Q: What surface does the binder cover on this target, a helix-turn-helix domain-containing protein from the Patescibacteria group?

Target sequence: MSLGDDWPDLLTVKEVAKILRVAPLTVKRWGKRGKLPAIRINSRGDRRYKKEAVLWLLGAQPTEAGQTSNQ

Starting nanobody (VHH) sequence: QVQLVESGGGLVQVGGSLRLSCVVSGSVSEMVVIGWYRQAPGKRREMVADILKSLTAIYAGSVKGRFTISRDNAKKTSYLQMNNVKPEDTGVYYCRLLSDDIYWGQGTQVTVSS

This is the structural model for those sequences.
């Protein structure tokens, strides 16, 4: 099982914070600093994060690993 | 304020072993993810290994089974044990820290000779 296989495609602030064991404010701060882009899903500005964006933040890009390890 | 200093790089023969260290200093709030990236001349910097607070380790496919990442939170240090090295492992190895922001070290050269 690779990292993120059991994650939803879109994660809430709380879900990201739980996975990484950080405060929700830290997750929002990464967004403000351009490190983790957020999707605003309603007029209240609630945030969602693409699973792929979280994996990119962690450095867990499947491109190199998938090309070499899968074959 | 936050500094990452890599050490342990150098010349190693094919099939040999090398251990890299990365020491984090300064006002670090927390080490969310610490890991190692590498860059060969003319190529993009690529992830080699990351280790999370949970101690879950993530490896690039090209190094899985040969490299082992670890972290010592008390010493604010990450280690990369490189075993059975190959020529394609040659490059500059950078430590990367995800904390309140992303921080990089200056890099340490690893050269695999045949």
């Amino acid at each position: 099982m690779s990292l993120g296989d059991d994650w939803p495609d879109l994660l809430t602030v709380k879900e990201v914070a739980k996975i990484l064991r950080v405060a929700p404010l830290t997750v929002k701060r990464w967004g403000k600093r351009g490190k983790l882009p957020a999707i605003r899903i309603n007029s209240r500005g609630d945030r969602r994060y693409k699973k792929e964006a979280v994996l990119w933040l962690l450095g867990a890009q499947p491109t190199e690993a998938g090309q070499t390890s899968n074959q | 304020q936050v500094q990452l200093v890599e050490s342990g790089g150098g010349l190693v023969q094919v099939g040999g072993s090398l251990r890299l260290s990365c020491v984090v200093s300064g006002s670090v709030s927390e080490m969310v993810v610490i890991g190692w990236y590498r860059q060969a001349p003319g190529k993009r910097r690529e992830m080699v290994a990351d280790i999370l607070k949970s101690l879950t380790a993530i490896y690039a496919g090209s190094v899985k089974g040969r490299f082992t990442i670890s972290r010592d939170n008390a010493k604010k240090t990450s280690y990369l044990q490189m075993n059975n090295v190959k020529p394609e492992d040659t490059g500059v190895y950078y430590c990367r820290l995800l904390s309140d922001d992303i921080y990089w070290g200056q890099g340490t050269q690893v050269t695999v000779s045949s």

A: It covers helical residues, including the target's Trp30, Arg33 and Leu57, and loop residues such as Leu3, Arg21, Val22, Lys35 and Gly59. Numbering runs sequentially along each chain, without an antibody scheme. All structures and outcomes here are predictions from a model, and real binding may differ.

Q: In the first round, what do V32L and D100I do to predicted binding?

A: They weaken it greatly. Val32 in CDR1 rests against target Val22 and Trp30, while Asp100 in CDR3 makes a salt bridge and a backbone hydrogen bond with target Arg33. The variant has no reliable pose, so neither added bulk nor lost charge can be singled out. The starting sequence remains the working design.

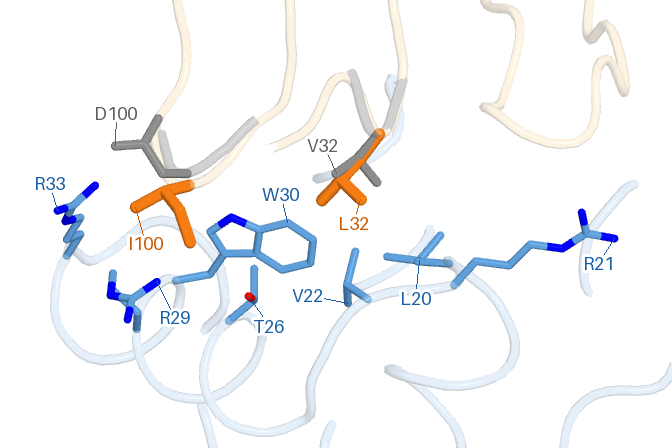
V32L and D100I overlaid on the earlier pose near target Val22, Trp30 and Arg33, with old side chains gray, new ones orange and target residues blue. Here and below, any dashes link polar atoms that lie close in one sampled model; the discussion ignores those that don't recur across predictions.

Q: Describe the change in predicted affinity from D50V.

A: It rises sharply. Asp50 in CDR2 only grazes target Leu58, Gly59 and Ala60, whereas valine packs against Ala60. The pose moves: binder Tyr37 and Arg96 gain hydrogen bonds to the backbone of target Gly59 and Leu58, respectively, and binder Met47 loses its packing on Gly59. Removing a charge from this nonpolar patch probably allows a closer fit. D50V enters the working design.

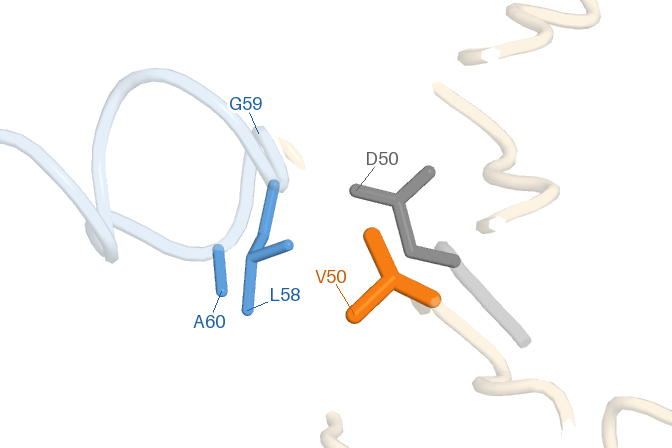
D50V beside target Leu58, Gly59 and Ala60.

Q: Is the S29T variant expected to keep, gain or lose binding?

A: It is likely to keep it, about unchanged. Neither serine nor threonine at this CDR1 position makes lasting contact with the target, so the extra methyl group has little to act on. The edit is set aside.

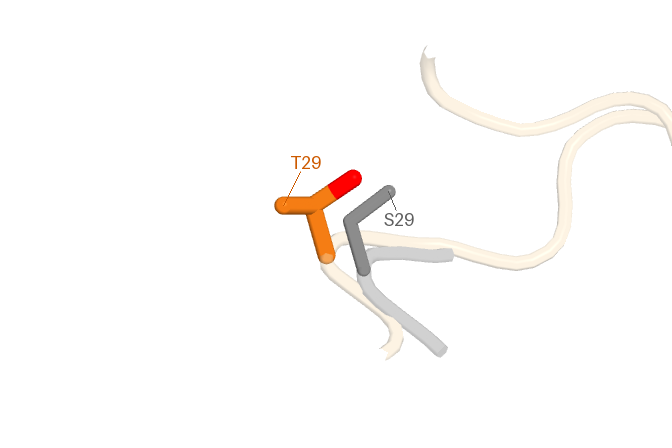
S29T, with no target residue near enough to draw.

Q: Is the variant with V50Y and L98W predicted to bind more tightly than the working design?

A: No, far more weakly. Val50 sits against target Ala60, and Leu98 in CDR3 against target Trp30 and Leu57. Two large aromatic rings may overcrowd these sites, but the model cannot place the variant with confidence. Both edits are dropped.

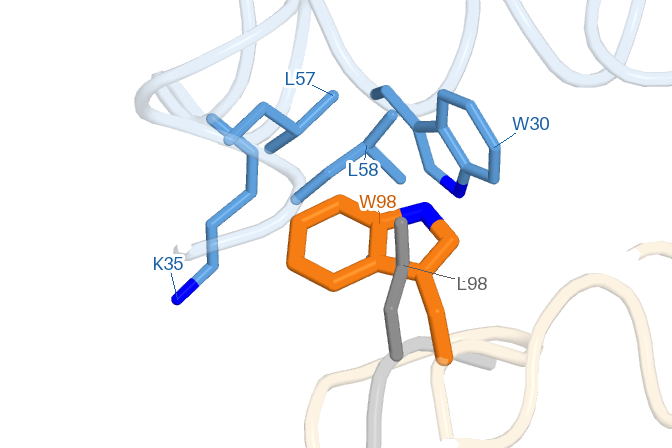
L98W with target Trp30, Lys35, Leu57 and Leu58.

Q: What happens to predicted affinity with S29T, V50I and I58V?

A: It rises. In a shifted pose, Ile50 keeps valine's contact with target Ala60 and also reaches target Leu58. Val58 in CDR2 packs against target Leu3 as isoleucine does, and Thr29 stays off the interface. Fuller nonpolar packing at binder position 50 is a plausible cause, though it is not tested alone. All three edits carry forward.

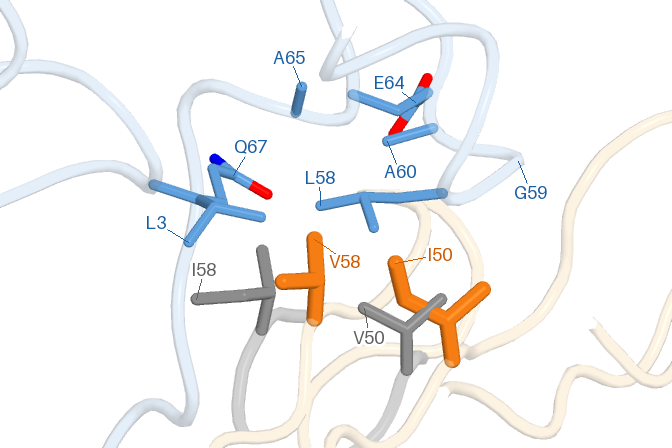
V50I and I58V near target Leu3, Leu58 and Ala60.

Q: Gain, loss or no change from S54D?

A: No real change is predicted. The pose shifts, but aspartate at this CDR2 position only brushes target Arg21, as serine does. An opposite charge nearby yields no salt bridge here, and Ser54 stays.

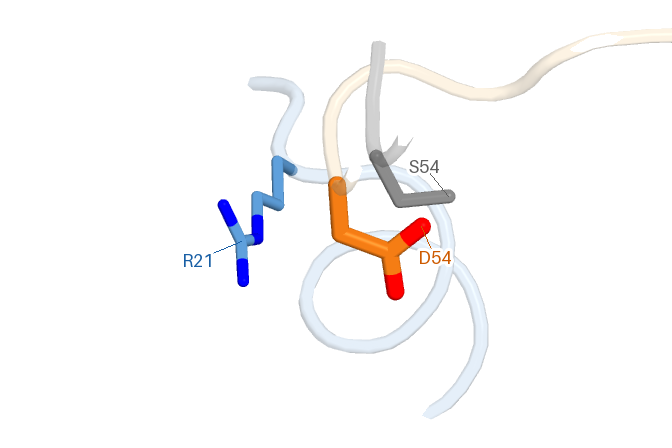
S54D beside target Arg21.

Q: What do V32L, R96I and D100E do to modelled binding?

A: They weaken it severely, leaving no dependable pose. In the working design, Val32 touches target Val22 and Trp30, Asp100 pairs with target Arg33, and Arg96 in CDR3 hydrogen-bonds to the backbone of target Leu57 and Leu58. Isoleucine's side chain cannot make those hydrogen bonds, although V32L is also shared with the first round's loss. None is kept.

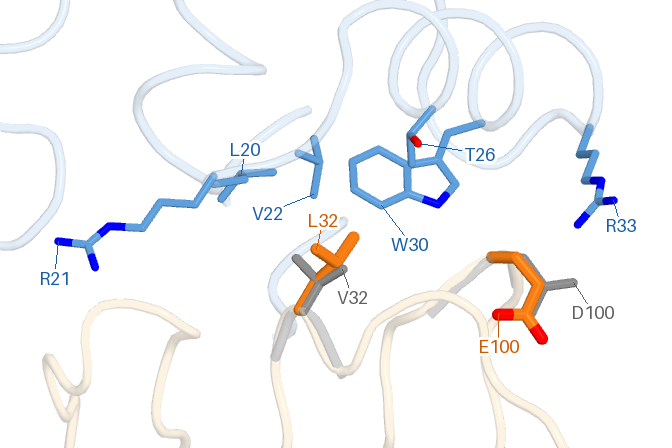
V32L and D100E overlaid on the earlier pose near target Val22, Trp30 and Arg33.

Q: How does predicted affinity change with A57V?

A: It holds about steady. This CDR2 position has no persistent target contact as alanine or valine, which probably explains why the added bulk matters little. Ala57 remains.

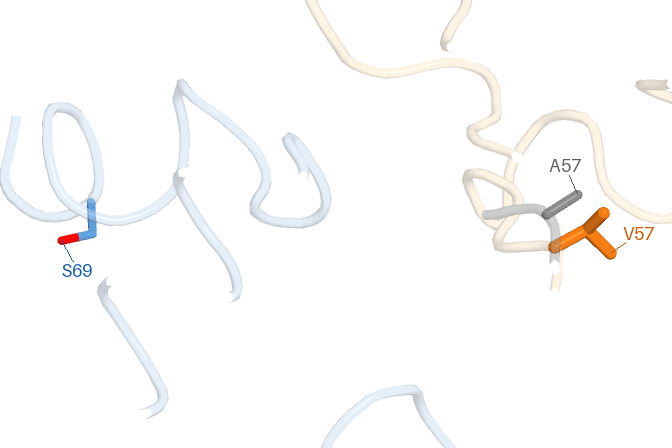
A57V with target Ser69.

Q: Should E30Y, V58Y and I102Q together keep, gain or lose binding?

A: They are likely to lose a great deal. Tyr30 in CDR1 packs against target Thr26, which glutamate only skims, and Tyr58 adds target Ser2 to its Leu3 contact. In CDR3, position 102 trades faint contacts with target Lys35 and Leu57 for one with Gln71. The pose moves and binder Ile50 loses its packing on target Leu58, so the new contacts may come at the expense of a better fit. The edits are discarded.

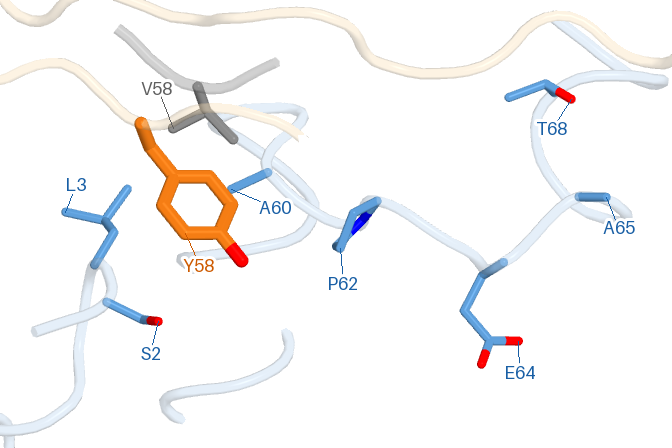
V58Y near target Ser2, Leu3 and Ala60.

Q: Does the model expect tighter binding with V33I, S99I and D101Y?

A: No, much weaker binding. Ile33 in CDR1 packs against target Leu58, which valine hardly reaches, and CDR3 position 99 retains its backbone hydrogen bond to target Trp30. Tyr101 packs against and hydrogen-bonds to target Arg33, but Asp101's salt bridge to target Lys35 is gone. That charge pair may be worth more than the additions, though this round cannot separate the edits. None carries forward.

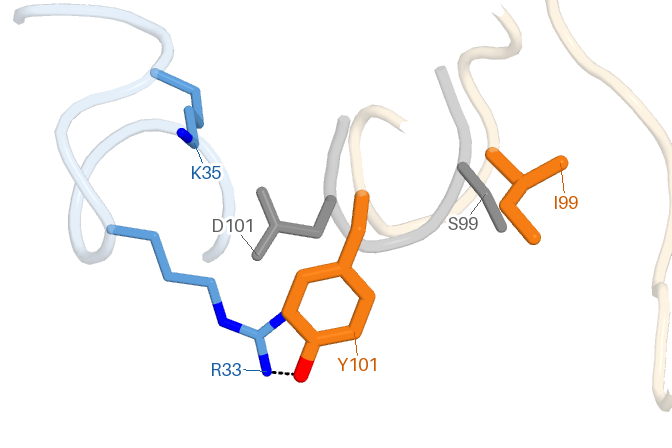
D101Y and S99I with target Arg33 and Lys35.

Q: What happens to computed affinity when V58I, Y59R and S99P are introduced?

A: It falls steeply, and no trustworthy pose emerges. V58I restores the starting residue against target Leu3, and Tyr59 in CDR2 has no regular target contact. Ser99 hydrogen-bonds to target Trp30 through its backbone, which proline could distort, making S99P a suspect without proof. The working design stands.

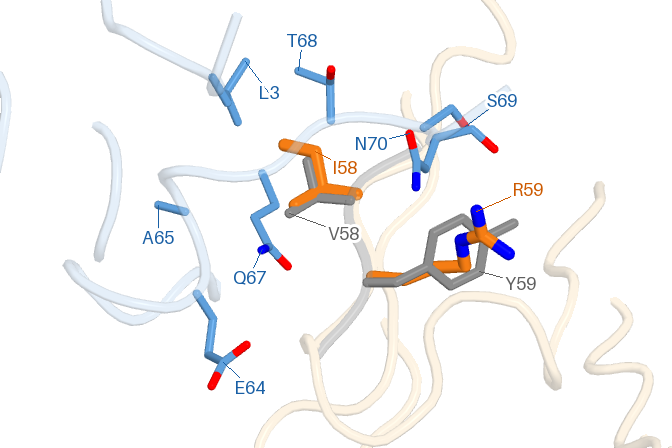
V58I and Y59R overlaid on the earlier pose near target Leu3, Glu64 and Gln67.

Q: Gain, loss or no change from Y59R with L98F?

A: A large predicted loss. Binder position 59 still makes no steady contact, while Phe98 adds target Leu58 to leucine's partners, Trp30 and Leu57. The pose shifts: binder Val32 exchanges target Trp30 for Leu20, and binder Tyr37 leaves target Gly59 to hydrogen-bond with the Leu58 backbone, as binder Met47 settles against Gly59. The larger ring may push its neighbours out of place, but Y59R could contribute. Neither is kept.

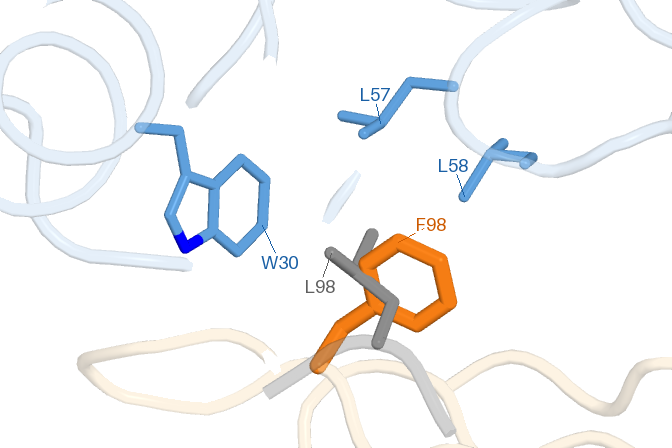
L98F with target Trp30, Leu57 and Leu58.

Q: What does T56S do to predicted binding?

A: Nothing notable. Neither residue at this CDR2 position engages the target consistently, so losing a methyl group appears to cost little. Thr56 stays.

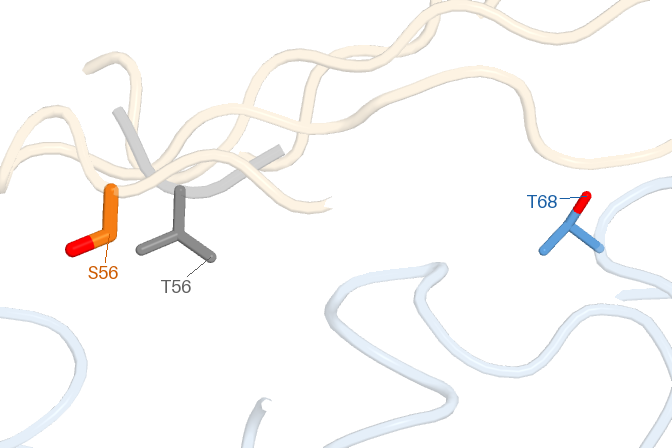
T56S with target Thr68.

Q: Describe the effect of K53F and R96Q on predicted affinity.

A: It drops sharply. Lys53 in CDR2 packs against target Arg21 and hydrogen-bonds to its backbone, whereas phenylalanine scarcely meets it. Gln96 loses arginine's bonds to the backbone of target Leu57 and Leu58. As the pose shifts, binder Tyr37 lets go of target Gly59, and binder Glu30 gains contacts with target Val22, Ala23 and Thr26. Those gains apparently cannot replace long, basic side chains reaching the target's backbone. Both edits are dropped.

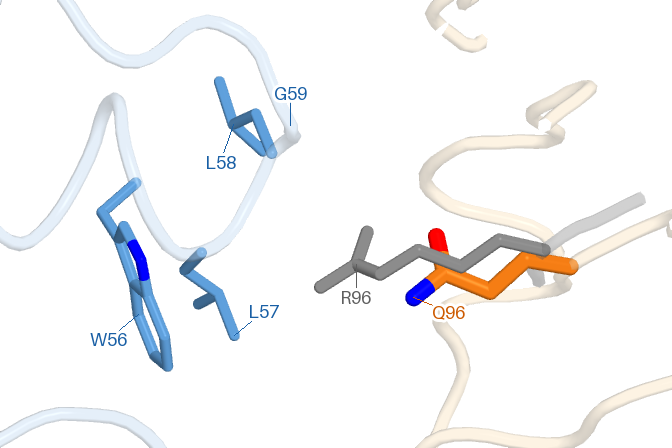
R96Q near target Trp56, Leu57, Leu58 and Gly59.

Q: Is the variant with V58Q and D100Q expected to keep, gain or lose binding?

A: It is likely to gain. Gln58 packs against target Leu3 as valine does. Gln100 gives up the salt bridge to target Arg33 but preserves the backbone hydrogen bond, so that charge pair appears dispensable. The contacts do not explain the improvement, and neither edit can take sole credit. Both join the working design.

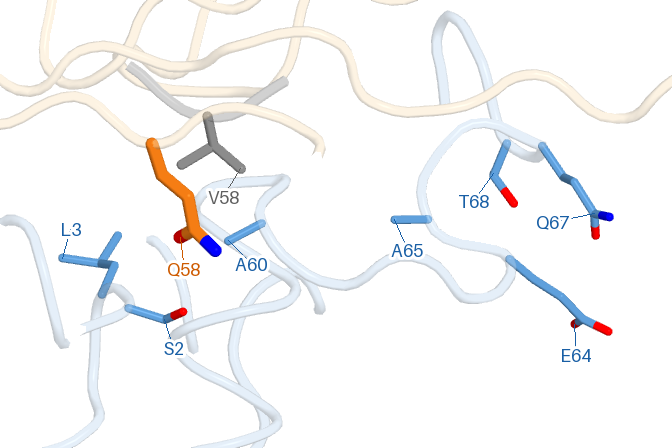
V58Q near target Ser2, Leu3 and Glu64.

Q: Do V32M and I102S give tighter predicted binding than the working design?

A: No, it is far weaker. Val32 now fits against target Leu20, Val22 and Trp30, and methionine retains only the last two. Ser102 loses isoleucine's light touch on target Lys35 and Leu57. Binder Ser99 also loses its hydrogen bond to target Trp30, and binder Tyr37 its packing on target Gly59. A longer side chain at position 32 may fit poorly, consistent with the V32L rounds, though it never changes alone. Neither edit is retained.

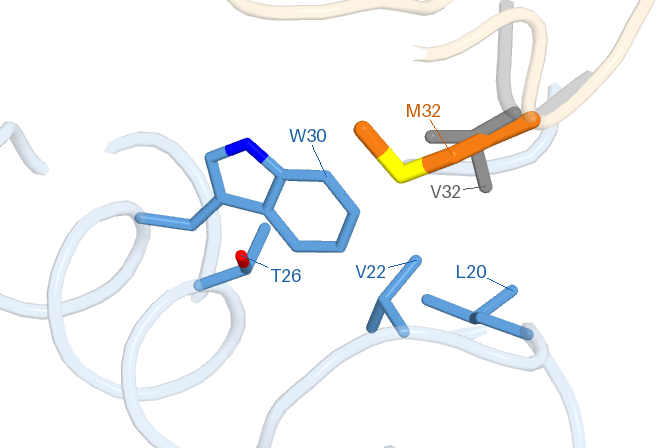
V32M with target Leu20, Val22, Thr26 and Trp30.

Q: What happens to predicted affinity with L98I, D101H and I102M?

A: It falls a long way. Ile98 contacts target Leu58 in place of Trp30 and Leu57, and His101 loses the salt bridge to target Lys35. Met102 packs against target Lys35 and Leu57, but binder Tyr37 releases target Gly59, and binder Arg96 loses its bond to the target's Leu58 backbone. These losses probably outweigh the new packing, and the edits are discarded.

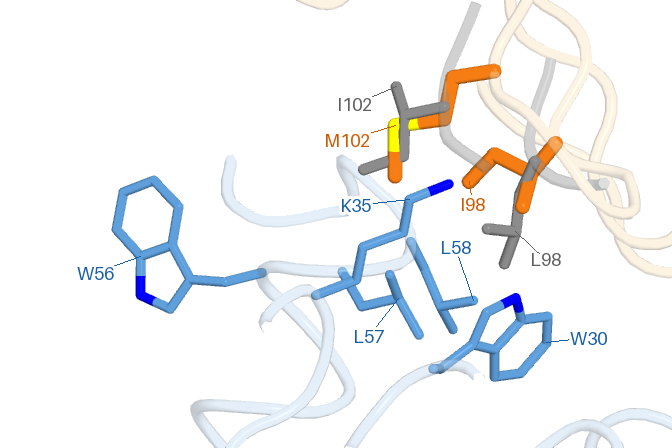
L98I and I102M near target Trp30, Lys35, Leu57 and Leu58.

Q: Which design is best overall?

A: The one carrying S29T, D50I, I58Q and D100Q relative to the start. It is predicted to bind far better than the starting nanobody, with a confidently modelled interface.

Final sequence: QVQLVESGGGLVQVGGSLRLSCVVSGSVTEMVVIGWYRQAPGKRREMVAIILKSLTAQYAGSVKGRFTISRDNAKKTSYLQMNNVKPEDTGVYYCRLLSQDIYWGQGTQVTVSS

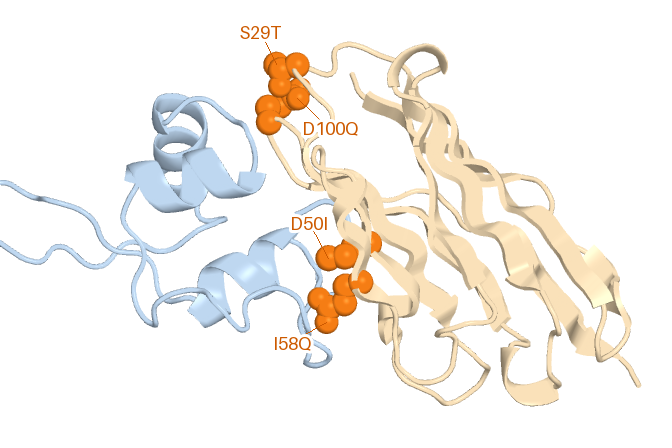
The final complex, with the target pale blue, the binder pale orange and side chains that differ from the start as orange spheres.

Q: What does this target want from a binder?

A: The predictions favor a medium-sized, branched nonpolar residue at binder position 50, against target Leu58 and Ala60. Replacing aspartate there with valine is the clearest single gain. They also favor Val32 against target Leu20, Val22 and Trp30, and Leu98 against target Trp30 and Leu57, with binder Val33 and Leu52 packing on target Leu58 and Leu3, respectively.

Around that packing, they favor side chains that hydrogen-bond to the target's backbone: Lys53 to Arg21, Arg96 to Leu57 and Leu58, and framework Tyr37 to Gly59. CDR3 adds its own backbone bonds, from Ser99 to target Trp30 and Gln100 to target Arg33, plus the salt bridge from Asp101 to target Lys35. Glutamine suits binder positions 58 and 100 when introduced together, while the small changes at 29, 54, 56 and 57 make little difference.

The predictions argue against enlarging Val32, replacing Leu98, putting aspartate or tyrosine at 50 or proline at 99, and giving up Lys53, Arg96 or Asp101. Apart from aspartate at 50, these warnings come from combined edits, so each is tentative. Extra contacts repeatedly fail to help when established ones are lost.